A leucine on one of the target's helices lay at the centre of the site, surrounded by side chains from both halves of an antibody Fv. The target was an Hpt domain-containing protein from Planctomycetota, possibly a single domain of it. All structures and binding outcomes described here were predicted by computation, not measured.

Target sequence: MADQSSRPGSGPIHSEFAGDPEMKELIELFLSELPQRIESINAAFRDGDAATLTRLTHQLRGASAGYGFPTLGSAAGEIEDRLRTLGKAAAPLALAKVSAEVNTLIDLCRRASAA

Starting Fv: VH: QVQLVQSGAEVKKPGASVKVSCKASGYSITDYGMSWVRQAPGQGLEWMGVIFKNGDTEYAQKLQGRVTMTTDTSTSTAYMELRSLRSDDTAVYYCARFNYYSLDVWGQGTTVTVSS VL: DIQMTQSPSSLSASVGDRVTITCRASEDISSVLSWYQQKPGKAPKLLIYAADKLQTGVPSRFSGSGSGTDFTLTISSLQPEDFATYYCQQFVSGGTFGQGTKLEIK

Co-folded model of the target and the binder:
Amino acid sequence: MADQSSRPGSGPIHSEFAGDPEMKELIELFLSELPQRIESINAAFRDGDAATLTRLTHQLRGASAGYGFPTLGSAAGEIEDRLRTLGKAAAPLALAKVSAEVNTLIDLCRRASAA
Amino acid sequence: QVQLVQSGAEVKKPGASVKVSCKASGYSITDYGMSWVRQAPGQGLEWMGVIFKNGDTEYAQKLQGRVTMTTDTSTSTAYMELRSLRSDDTAVYYCARFNYYSLDVWGQGTTVTVSS
Amino acid sequence: DIQMTQSPSSLSASVGDRVTITCRASEDISSVLSWYQQKPGKAPKLLIYAADKLQTGVPSRFSGSGSGTDFTLTISSLQPEDFATYYCQQFVSGGTFGQGTKLEIK
């Protein structure tokens, strides 16, 4: 919380559908699941598990778009696209190349939850 | 207490092979990868490779074709075999647990001497 | 493979000094860099991972910084037990170590 105001784009991220009462419950559910998704993404990254990381970022990409979080969806998609371009021949150590993108995605997820 | 305990010192002739063991205790070896690092007398650390928890391996380019890394989960033991030994393979060989793109727990080292 | 160049190769300093050791990667390794301390006759010990994260049990006088190609290990107030050789390592393409920096207490 402290010092977030000193970074570009460090404030809370709100759903594009936040004003729709029919979306409120769905947005809250998505946000409630986000901490577990973050933990799973970070574990897959830490372990060099490219298949799991690809799957998790794919799922988050779709869910984020569906609940009005295009910034999260784009960040997850960037990781997914990078991993598919690296391919299966890119050994587990090559996952280190998406370290910055994983950190960005985690930061964005935290900012969405802070809303 | 997480601990890695390696097999004892080896003396080998050029052309032979050596297989160093690394027994893990205090954690499940199926949860982490294992890396091997060597250090020639008076020299720096040289990375040899890593075996990941899923069994995939990545070896240093210099050693590709001469090194094999394996694990035996039933005995909680990792192995590194180096073949076609040369005198410049004389070194202390370390196993180290791979965790989050770093090596957070190290074995005590195994001295391998290759001499004619 | 990515080459890691440490500077200086050796360093002499007094207790209480602020010491910096640098490590340069031949290509961008993001923040995927670790620092190790090795005392004579002992296995290396992890100090810093992910460029700036302090390993559990390591004194807070140790810190790391940097991203991309240029990284720094800092000891804010040198202690007698910090006499050792320090290595950086990347795990982006292989697991290449720097050549080491020997720190001698004067």

Numbering is sequential along each chain. Binder residues carry the prefix VH or VL, and all others belong to the target. The central leucine, Leu93, initially touched VH Trp47, Phe52, Glu58, Phe98 and Tyr101, as well as VL Phe91. Each candidate was built from and compared with the best design so far, called the reference.

## VH position 52

The first swap put leucine in place of VH Phe52, which had rested against Pro92 and Leu93. The interface was predicted to bind better, and this candidate became the reference.

The leucine touched Gly48 instead. VH Val50 now reached Leu93, while VH Glu58 gained contact with Pro92 and a hydrogen bond to the Leu93 backbone. Removing the ring may have let these neighbours settle closer.

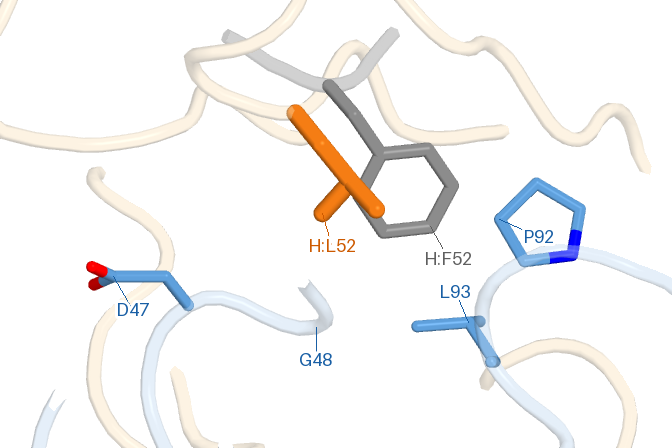
Leucine in place of VH Phe52 near Gly48, Pro92 and Leu93, with the old side chain gray, the new one orange and target residues blue. Here and below, any dashes link polar atoms that lie close in one sampled model; some don't hold up in repeat predictions, and the text doesn't count them.

## VH 53 with VL 30, 91 and 92

This candidate had proline in place of VH Lys53, phenylalanine in place of VL Ser30, glycine in place of VL Phe91 and isoleucine in place of VL Val92. The lysine had formed a salt bridge with Asp47, the serine had grazed Ser99 and Ala100, and the phenylalanine and valine had met Leu93 and Lys97, respectively.

The predicted association was weaker than in the reference, and no reliable pose emerged. Losing a salt bridge and an aromatic contact could have contributed, but the four effects were inseparable.

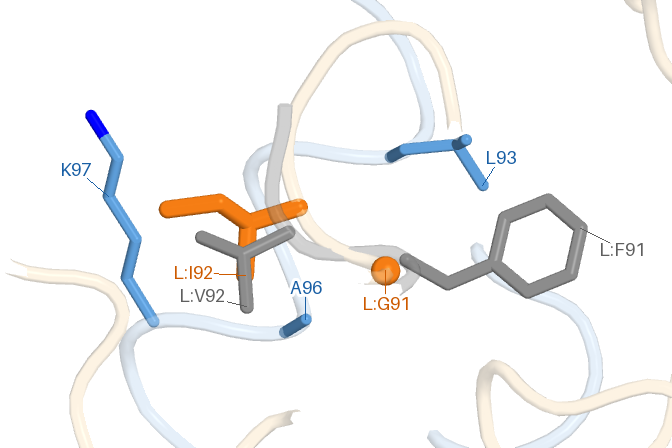
Isoleucine in place of VL Val92 and glycine in place of VL Phe91, with Leu93, Ala96 and Lys97.

## VH 57 with VL 31

Isoleucine in place of VH Thr57, which brushed Pro92, came with aspartate in place of VL Ser31, which had no stable target contact. The pair was highly favorable for predicted binding and was carried forward.

The isoleucine still only brushed Pro92, whereas the aspartate hydrogen-bonded to Ser99 and Asn103. A carboxylate can accept bonds from both a hydroxyl and an amide, making it the likelier contributor, although neither swap was tested alone.

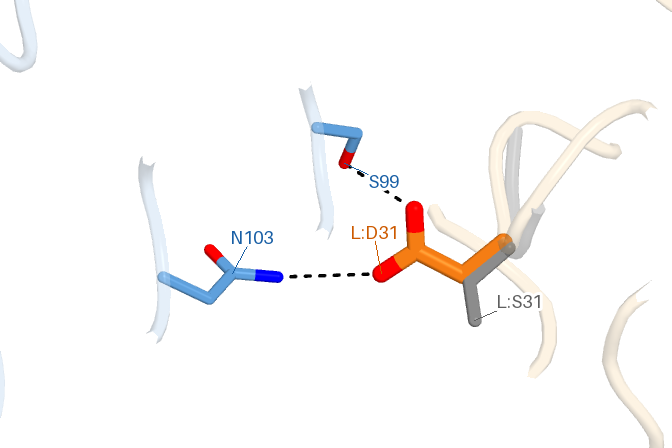
Aspartate in place of VL Ser31, with Ser99 and Asn103.

## Serine at VL 92

Serine was tried in place of VL Val92, which lay against Ala96 and Lys97. The interface was predicted to bind about as well, and the reference stood.

The serine made only glancing contacts, but VL Glu27 gained a salt bridge with Lys97. That pairing may have offset the lost packing.

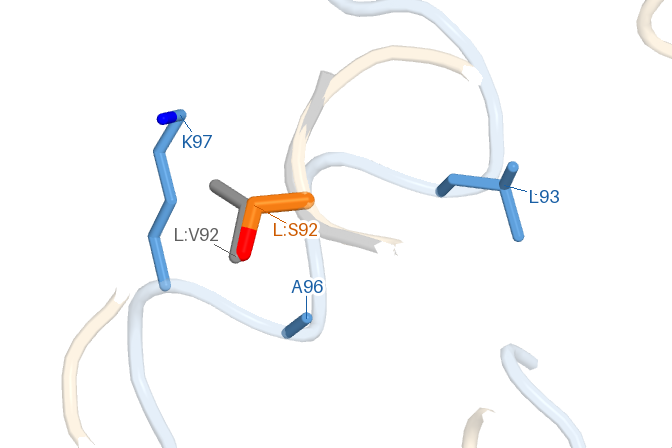
Serine in place of VL Val92, with Leu93, Ala96 and Lys97.

## Isoleucine at VL 92

Isoleucine in place of VL Val92 enlarged the side chain facing Ala96 and Lys97. The modelled association was weaker than in the reference, so valine stayed.

Isoleucine kept both contacts, while VH Tyr101 lost its contact with Arg46. The extra bulk apparently found no new partner and may have shifted the fit.

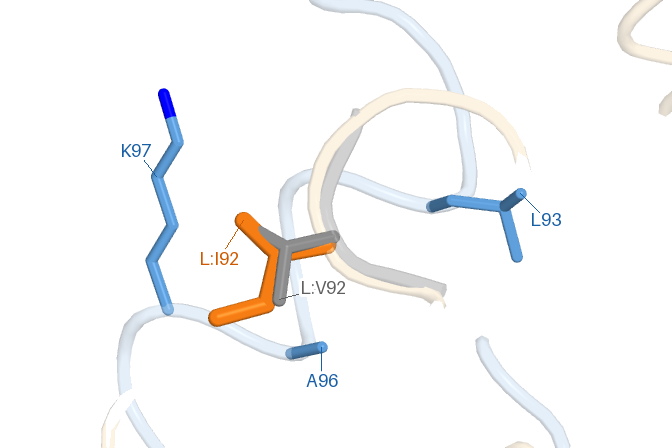
Isoleucine in place of VL Val92, with Leu93, Ala96 and Lys97.

## VL position 31

Asparagine in place of VL Asp31 removed the charge from the partner of Ser99 and Asn103. The swap was unfavorable for predicted binding and was dropped.

Only the bond to Ser99 survived. Asparagine exchanges one accepting oxygen for a donating amide group, so bridging both residues probably depended on the full carboxylate.

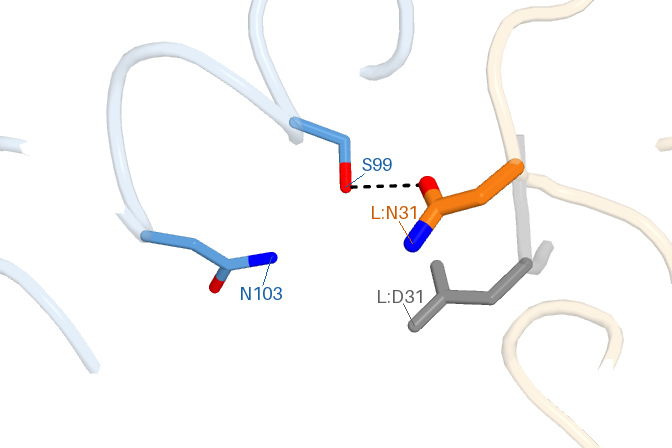
Asparagine in place of VL Asp31, with Ser99 and Asn103.

## VH 53, 100 and 101 with VL 91

Proline in place of VH Lys53 and leucine in place of VL Phe91 altered the partners of Asp47 and Leu93. They came with histidine in place of VH Tyr100 and asparagine in place of VH Tyr101. Both tyrosines had lain against Phe45 and Arg46, each hydrogen-bonding to the target backbone, and VH Tyr101 also reached Leu93 and Ala96.

The interface was predicted to bind far worse, and the candidate was discarded. It had no dependable pose, plausibly because three aromatic contacts and a salt bridge were altered together.

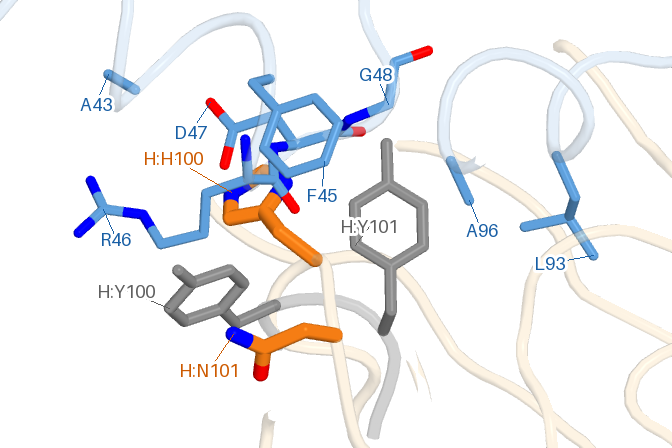
Asparagine in place of VH Tyr101 and histidine in place of VH Tyr100, laid onto the reference pose beside Phe45, Arg46, Leu93 and Ala96.

## VH 56 with VL 30

Threonine in place of VH Asp56, which touched Pro92, was paired with glycine in place of VL Ser30, at the fringe of Ser99 and Ala100. The computed association was weaker than in the reference, and neither was kept.

Threonine still met Pro92, but glycine made no lasting contact. VH Leu52, Glu58 and Tyr101 lost Gly48, Ala91 and Arg46, respectively, suggesting a wider shift attributable to either swap.

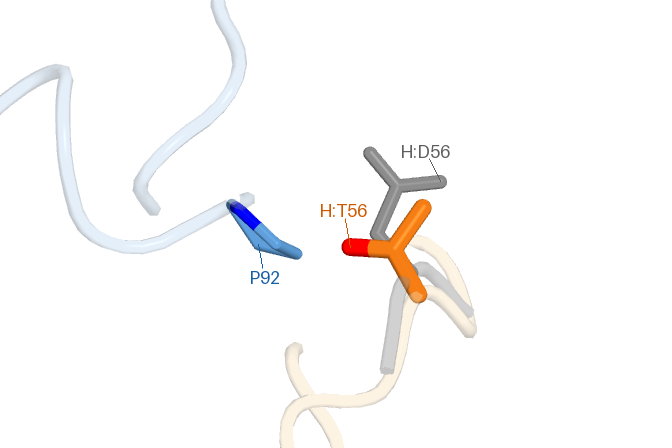
Threonine in place of VH Asp56, with Pro92.

## VH 101 with VL 32

Phenylalanine in place of VH Tyr101 removed the hydroxyl from a residue bonded to the Phe45 backbone, while glycine in place of VL Val32 removed a side chain touching Ala96. Together they were unfavorable for predicted binding and were set aside.

The ring remained well packed but lost its hydrogen bond, and glycine left Ala96 untouched. VH Glu58 also lost its bond to Leu93, and VH Lys53 approached the like-charged Arg46. These changes apparently outweighed a new bond from VH Tyr100 to Asn42.

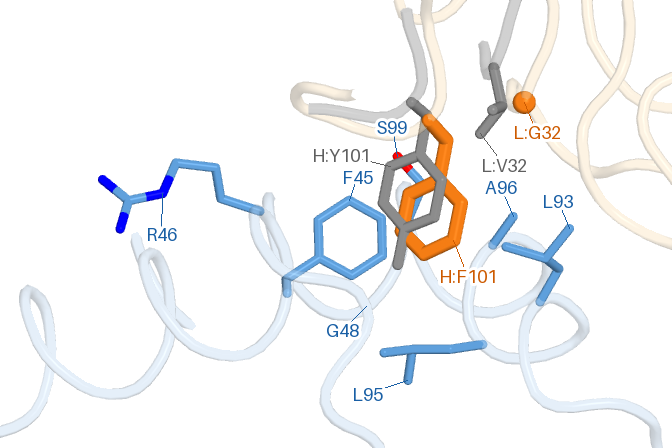
Phenylalanine in place of VH Tyr101 and glycine in place of VL Val32, with Phe45, Leu93 and Ala96.

## VH 98 and 101 with VL 31 and 92

Methionine in place of VH Phe98 and phenylalanine in place of VH Tyr101 changed two rings touching Leu93. They came with histidine in place of VL Asp31, the partner of Ser99 and Asn103, and phenylalanine in place of VL Val92, beside Ala96 and Lys97.

The interface was expected to bind far worse, leaving the reference unchanged. Without a trustworthy pose, lost hydrogen bonds and crowding at VL 92 remained conjectures.

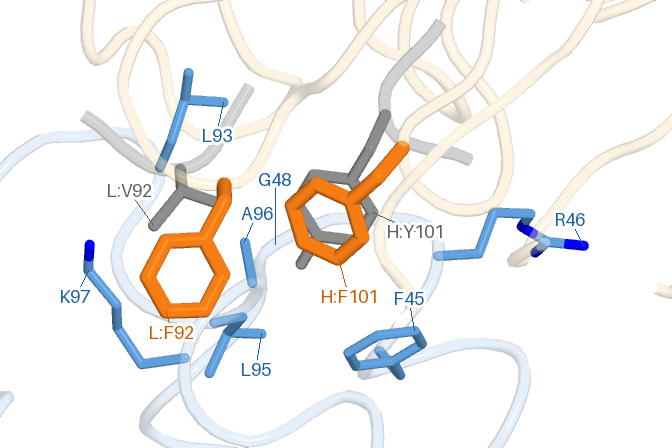
Phenylalanine in place of both VH Tyr101 and VL Val92, with Phe45, Leu93, Ala96 and Lys97.

## VH 100 and 101 with VL 30 and 91

Isoleucine in place of VH Tyr100 and threonine in place of VH Tyr101 removed the rings over Phe45 and Arg46. This candidate also had asparagine in place of VL Ser30, near Ser99 and Ala100, and arginine in place of VL Phe91, against Leu93.

The predicted association was far weaker than in the reference, which was retained. No convincing pose formed. Short branched residues probably covered the site poorly, and a charge would be ill suited to Leu93.

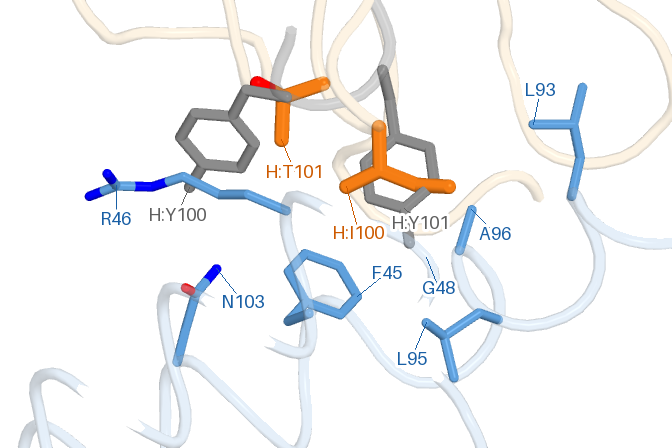
Isoleucine in place of VH Tyr100 and threonine in place of VH Tyr101, with Phe45, Arg46, Leu93 and Ala96.

## VL position 30

Leucine in place of VL Ser30 enlarged a residue that had only skimmed Ser99 and Ala100. This was unfavorable for modelled binding, and serine remained.

Leucine reached Lys97, but VL Val92 lost Ala96 and VH Glu58 lost Ala91. The new contact may have come at the expense of existing ones.

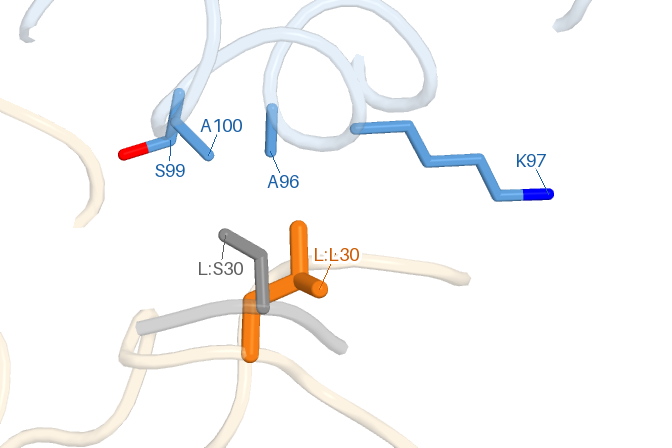
Leucine in place of VL Ser30, with Ala96, Lys97, Ser99 and Ala100.

## VL position 91

Leucine in place of VL Phe91, which pressed against Leu93, was now tested alone. The interface was predicted to bind far worse, and the swap was rejected.

No reliable pose remained. Hydrophobicity alone seemed insufficient, and the broad ring was probably needed to enclose Leu93. This swap might also have accounted for the earlier result of the four-swap candidate containing it.

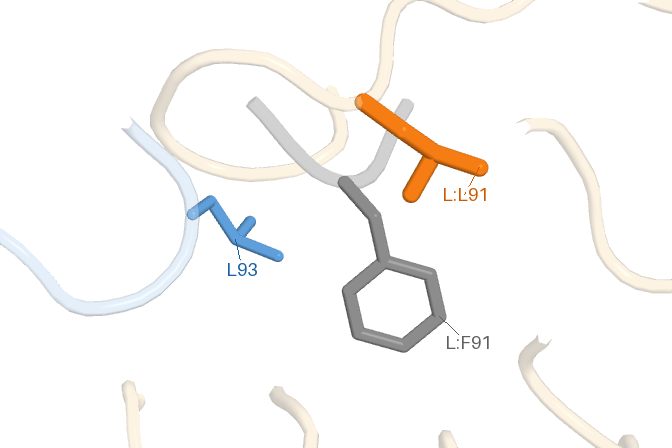
Leucine in place of VL Phe91, with Leu93.

## VH 56, 98, 99 and 100

This candidate carried asparagine in place of VH Asp56, isoleucine in place of VH Phe98, tyrosine in place of VH Asn99 and histidine in place of VH Tyr100. The old residues had touched, in order, Pro92, Leu93, nothing consistently, and Phe45 with Arg46.

The computed association was far weaker than in the reference, so none was adopted. Asparagine kept Pro92 and the new tyrosine reached Arg46, but isoleucine lost Leu93. Histidine only grazed Asn42 and Arg46, without the backbone hydrogen bond. These two losses were the likeliest causes.

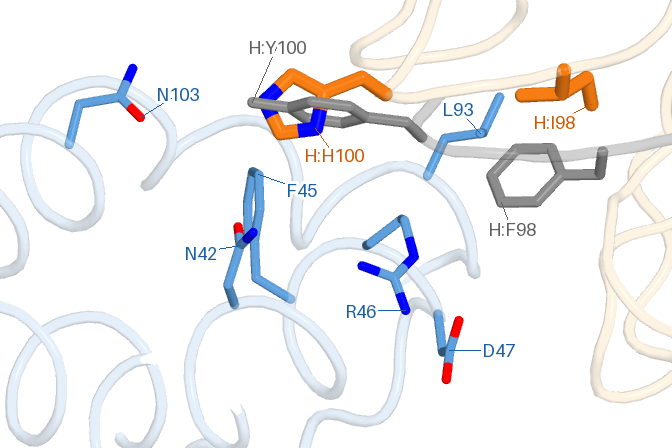
Histidine in place of VH Tyr100 and isoleucine in place of VH Phe98, with Asn42, Phe45, Arg46 and Leu93.

## VH position 58

Proline was put in place of VH Glu58, which ran along Ala91, Pro92 and Leu93 and hydrogen-bonded to the Leu93 backbone. The swap was strongly unfavorable for predicted binding and was not kept.

Proline touched only Pro92, and VH Leu52 moved from Gly48 to Leu93. Proline lacks glutamate's reach and carboxylate, and may also have distorted the binder's backbone.

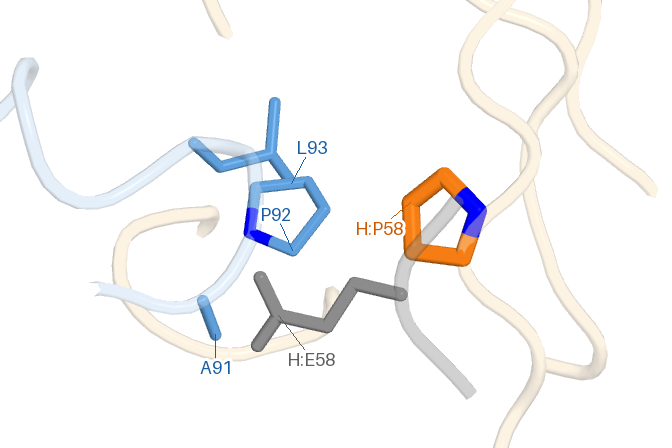
Proline in place of VH Glu58, with Ala91, Pro92 and Leu93.

## VH 56, 98 and 99 with VL 92

Glutamate in place of VH Asp56 and tryptophan in place of VH Phe98 enlarged partners of Pro92 and Leu93. With them came tyrosine in place of VH Asn99, which lacked a stable contact, and serine in place of VL Val92, beside Ala96 and Lys97. The interface was predicted to bind better, and all four were kept.

Glutamate retained Pro92, tryptophan spanned Leu93 and Asp47, and tyrosine lay against Arg46, although VH Tyr101 lost Arg46 and Leu93. With serine, the salt bridge between VL Glu27 and Lys97 reappeared. Since serine alone had been neutral, the added aromatic surface plausibly helped, but no single swap could be credited.

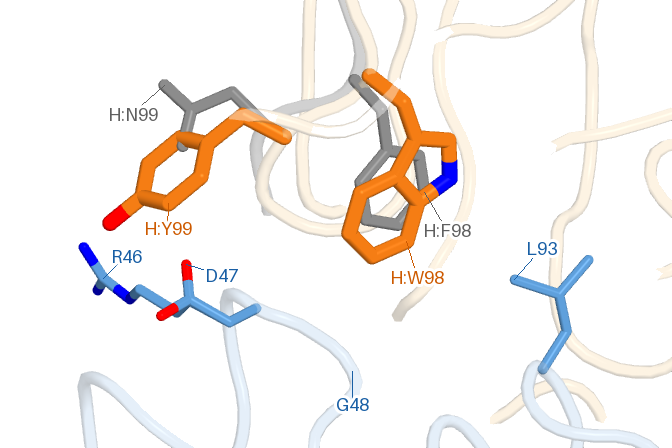
Tryptophan in place of VH Phe98 and tyrosine in place of VH Asn99, with Arg46, Asp47 and Leu93.

## The resulting design

That candidate was the best overall, with a confidently modelled interface and far better predicted binding than the start. It carried VH Leu52, Glu56, Ile57, Trp98 and Tyr99, with VL Asp31 and Ser92.

Final Fv: VH: QVQLVQSGAEVKKPGASVKVSCKASGYSITDYGMSWVRQAPGQGLEWMGVILKNGEIEYAQKLQGRVTMTTDTSTSTAYMELRSLRSDDTAVYYCARWYYYSLDVWGQGTTVTVSS VL: DIQMTQSPSSLSASVGDRVTITCRASEDISDVLSWYQQKPGKAPKLLIYAADKLQTGVPSRFSGSGSGTDFTLTISSLQPEDFATYYCQQFSSGGTFGQGTKLEIK

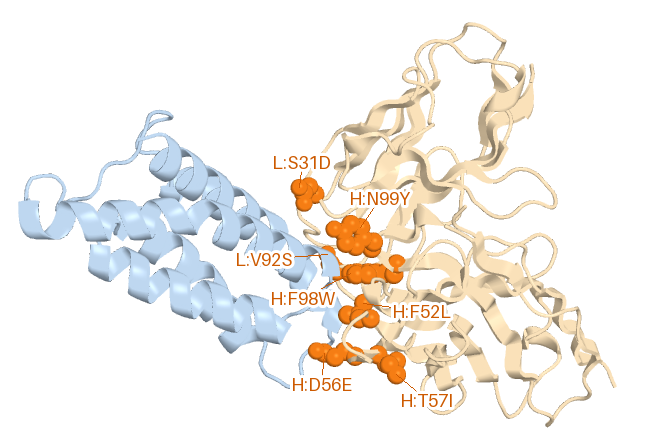
The final complex, with the target pale blue, the binder pale orange and side chains differing from the start as orange spheres.

The predictions favored an aromatic enclosure for Leu93, built from VL Phe91, VH Trp47 and a ring at VH 98, with leucine preferred to phenylalanine at nearby VH 52. They also favored carboxylates at VH 58, for the Leu93 backbone, and at VL 31, for Ser99 and Asn103. The best design kept tyrosines at VH 99 to 101 along Phe45 and Arg46, VH Lys53 opposite Asp47 and VL Val32 against Ala96, though these were changed only in combination.

The clearest swaps to avoid, on these predictions, were leucine at VL 91, proline at VH 58 and asparagine at VL 31. Added bulk at VL 30 or 92 was also disfavored, and those positions were best left small.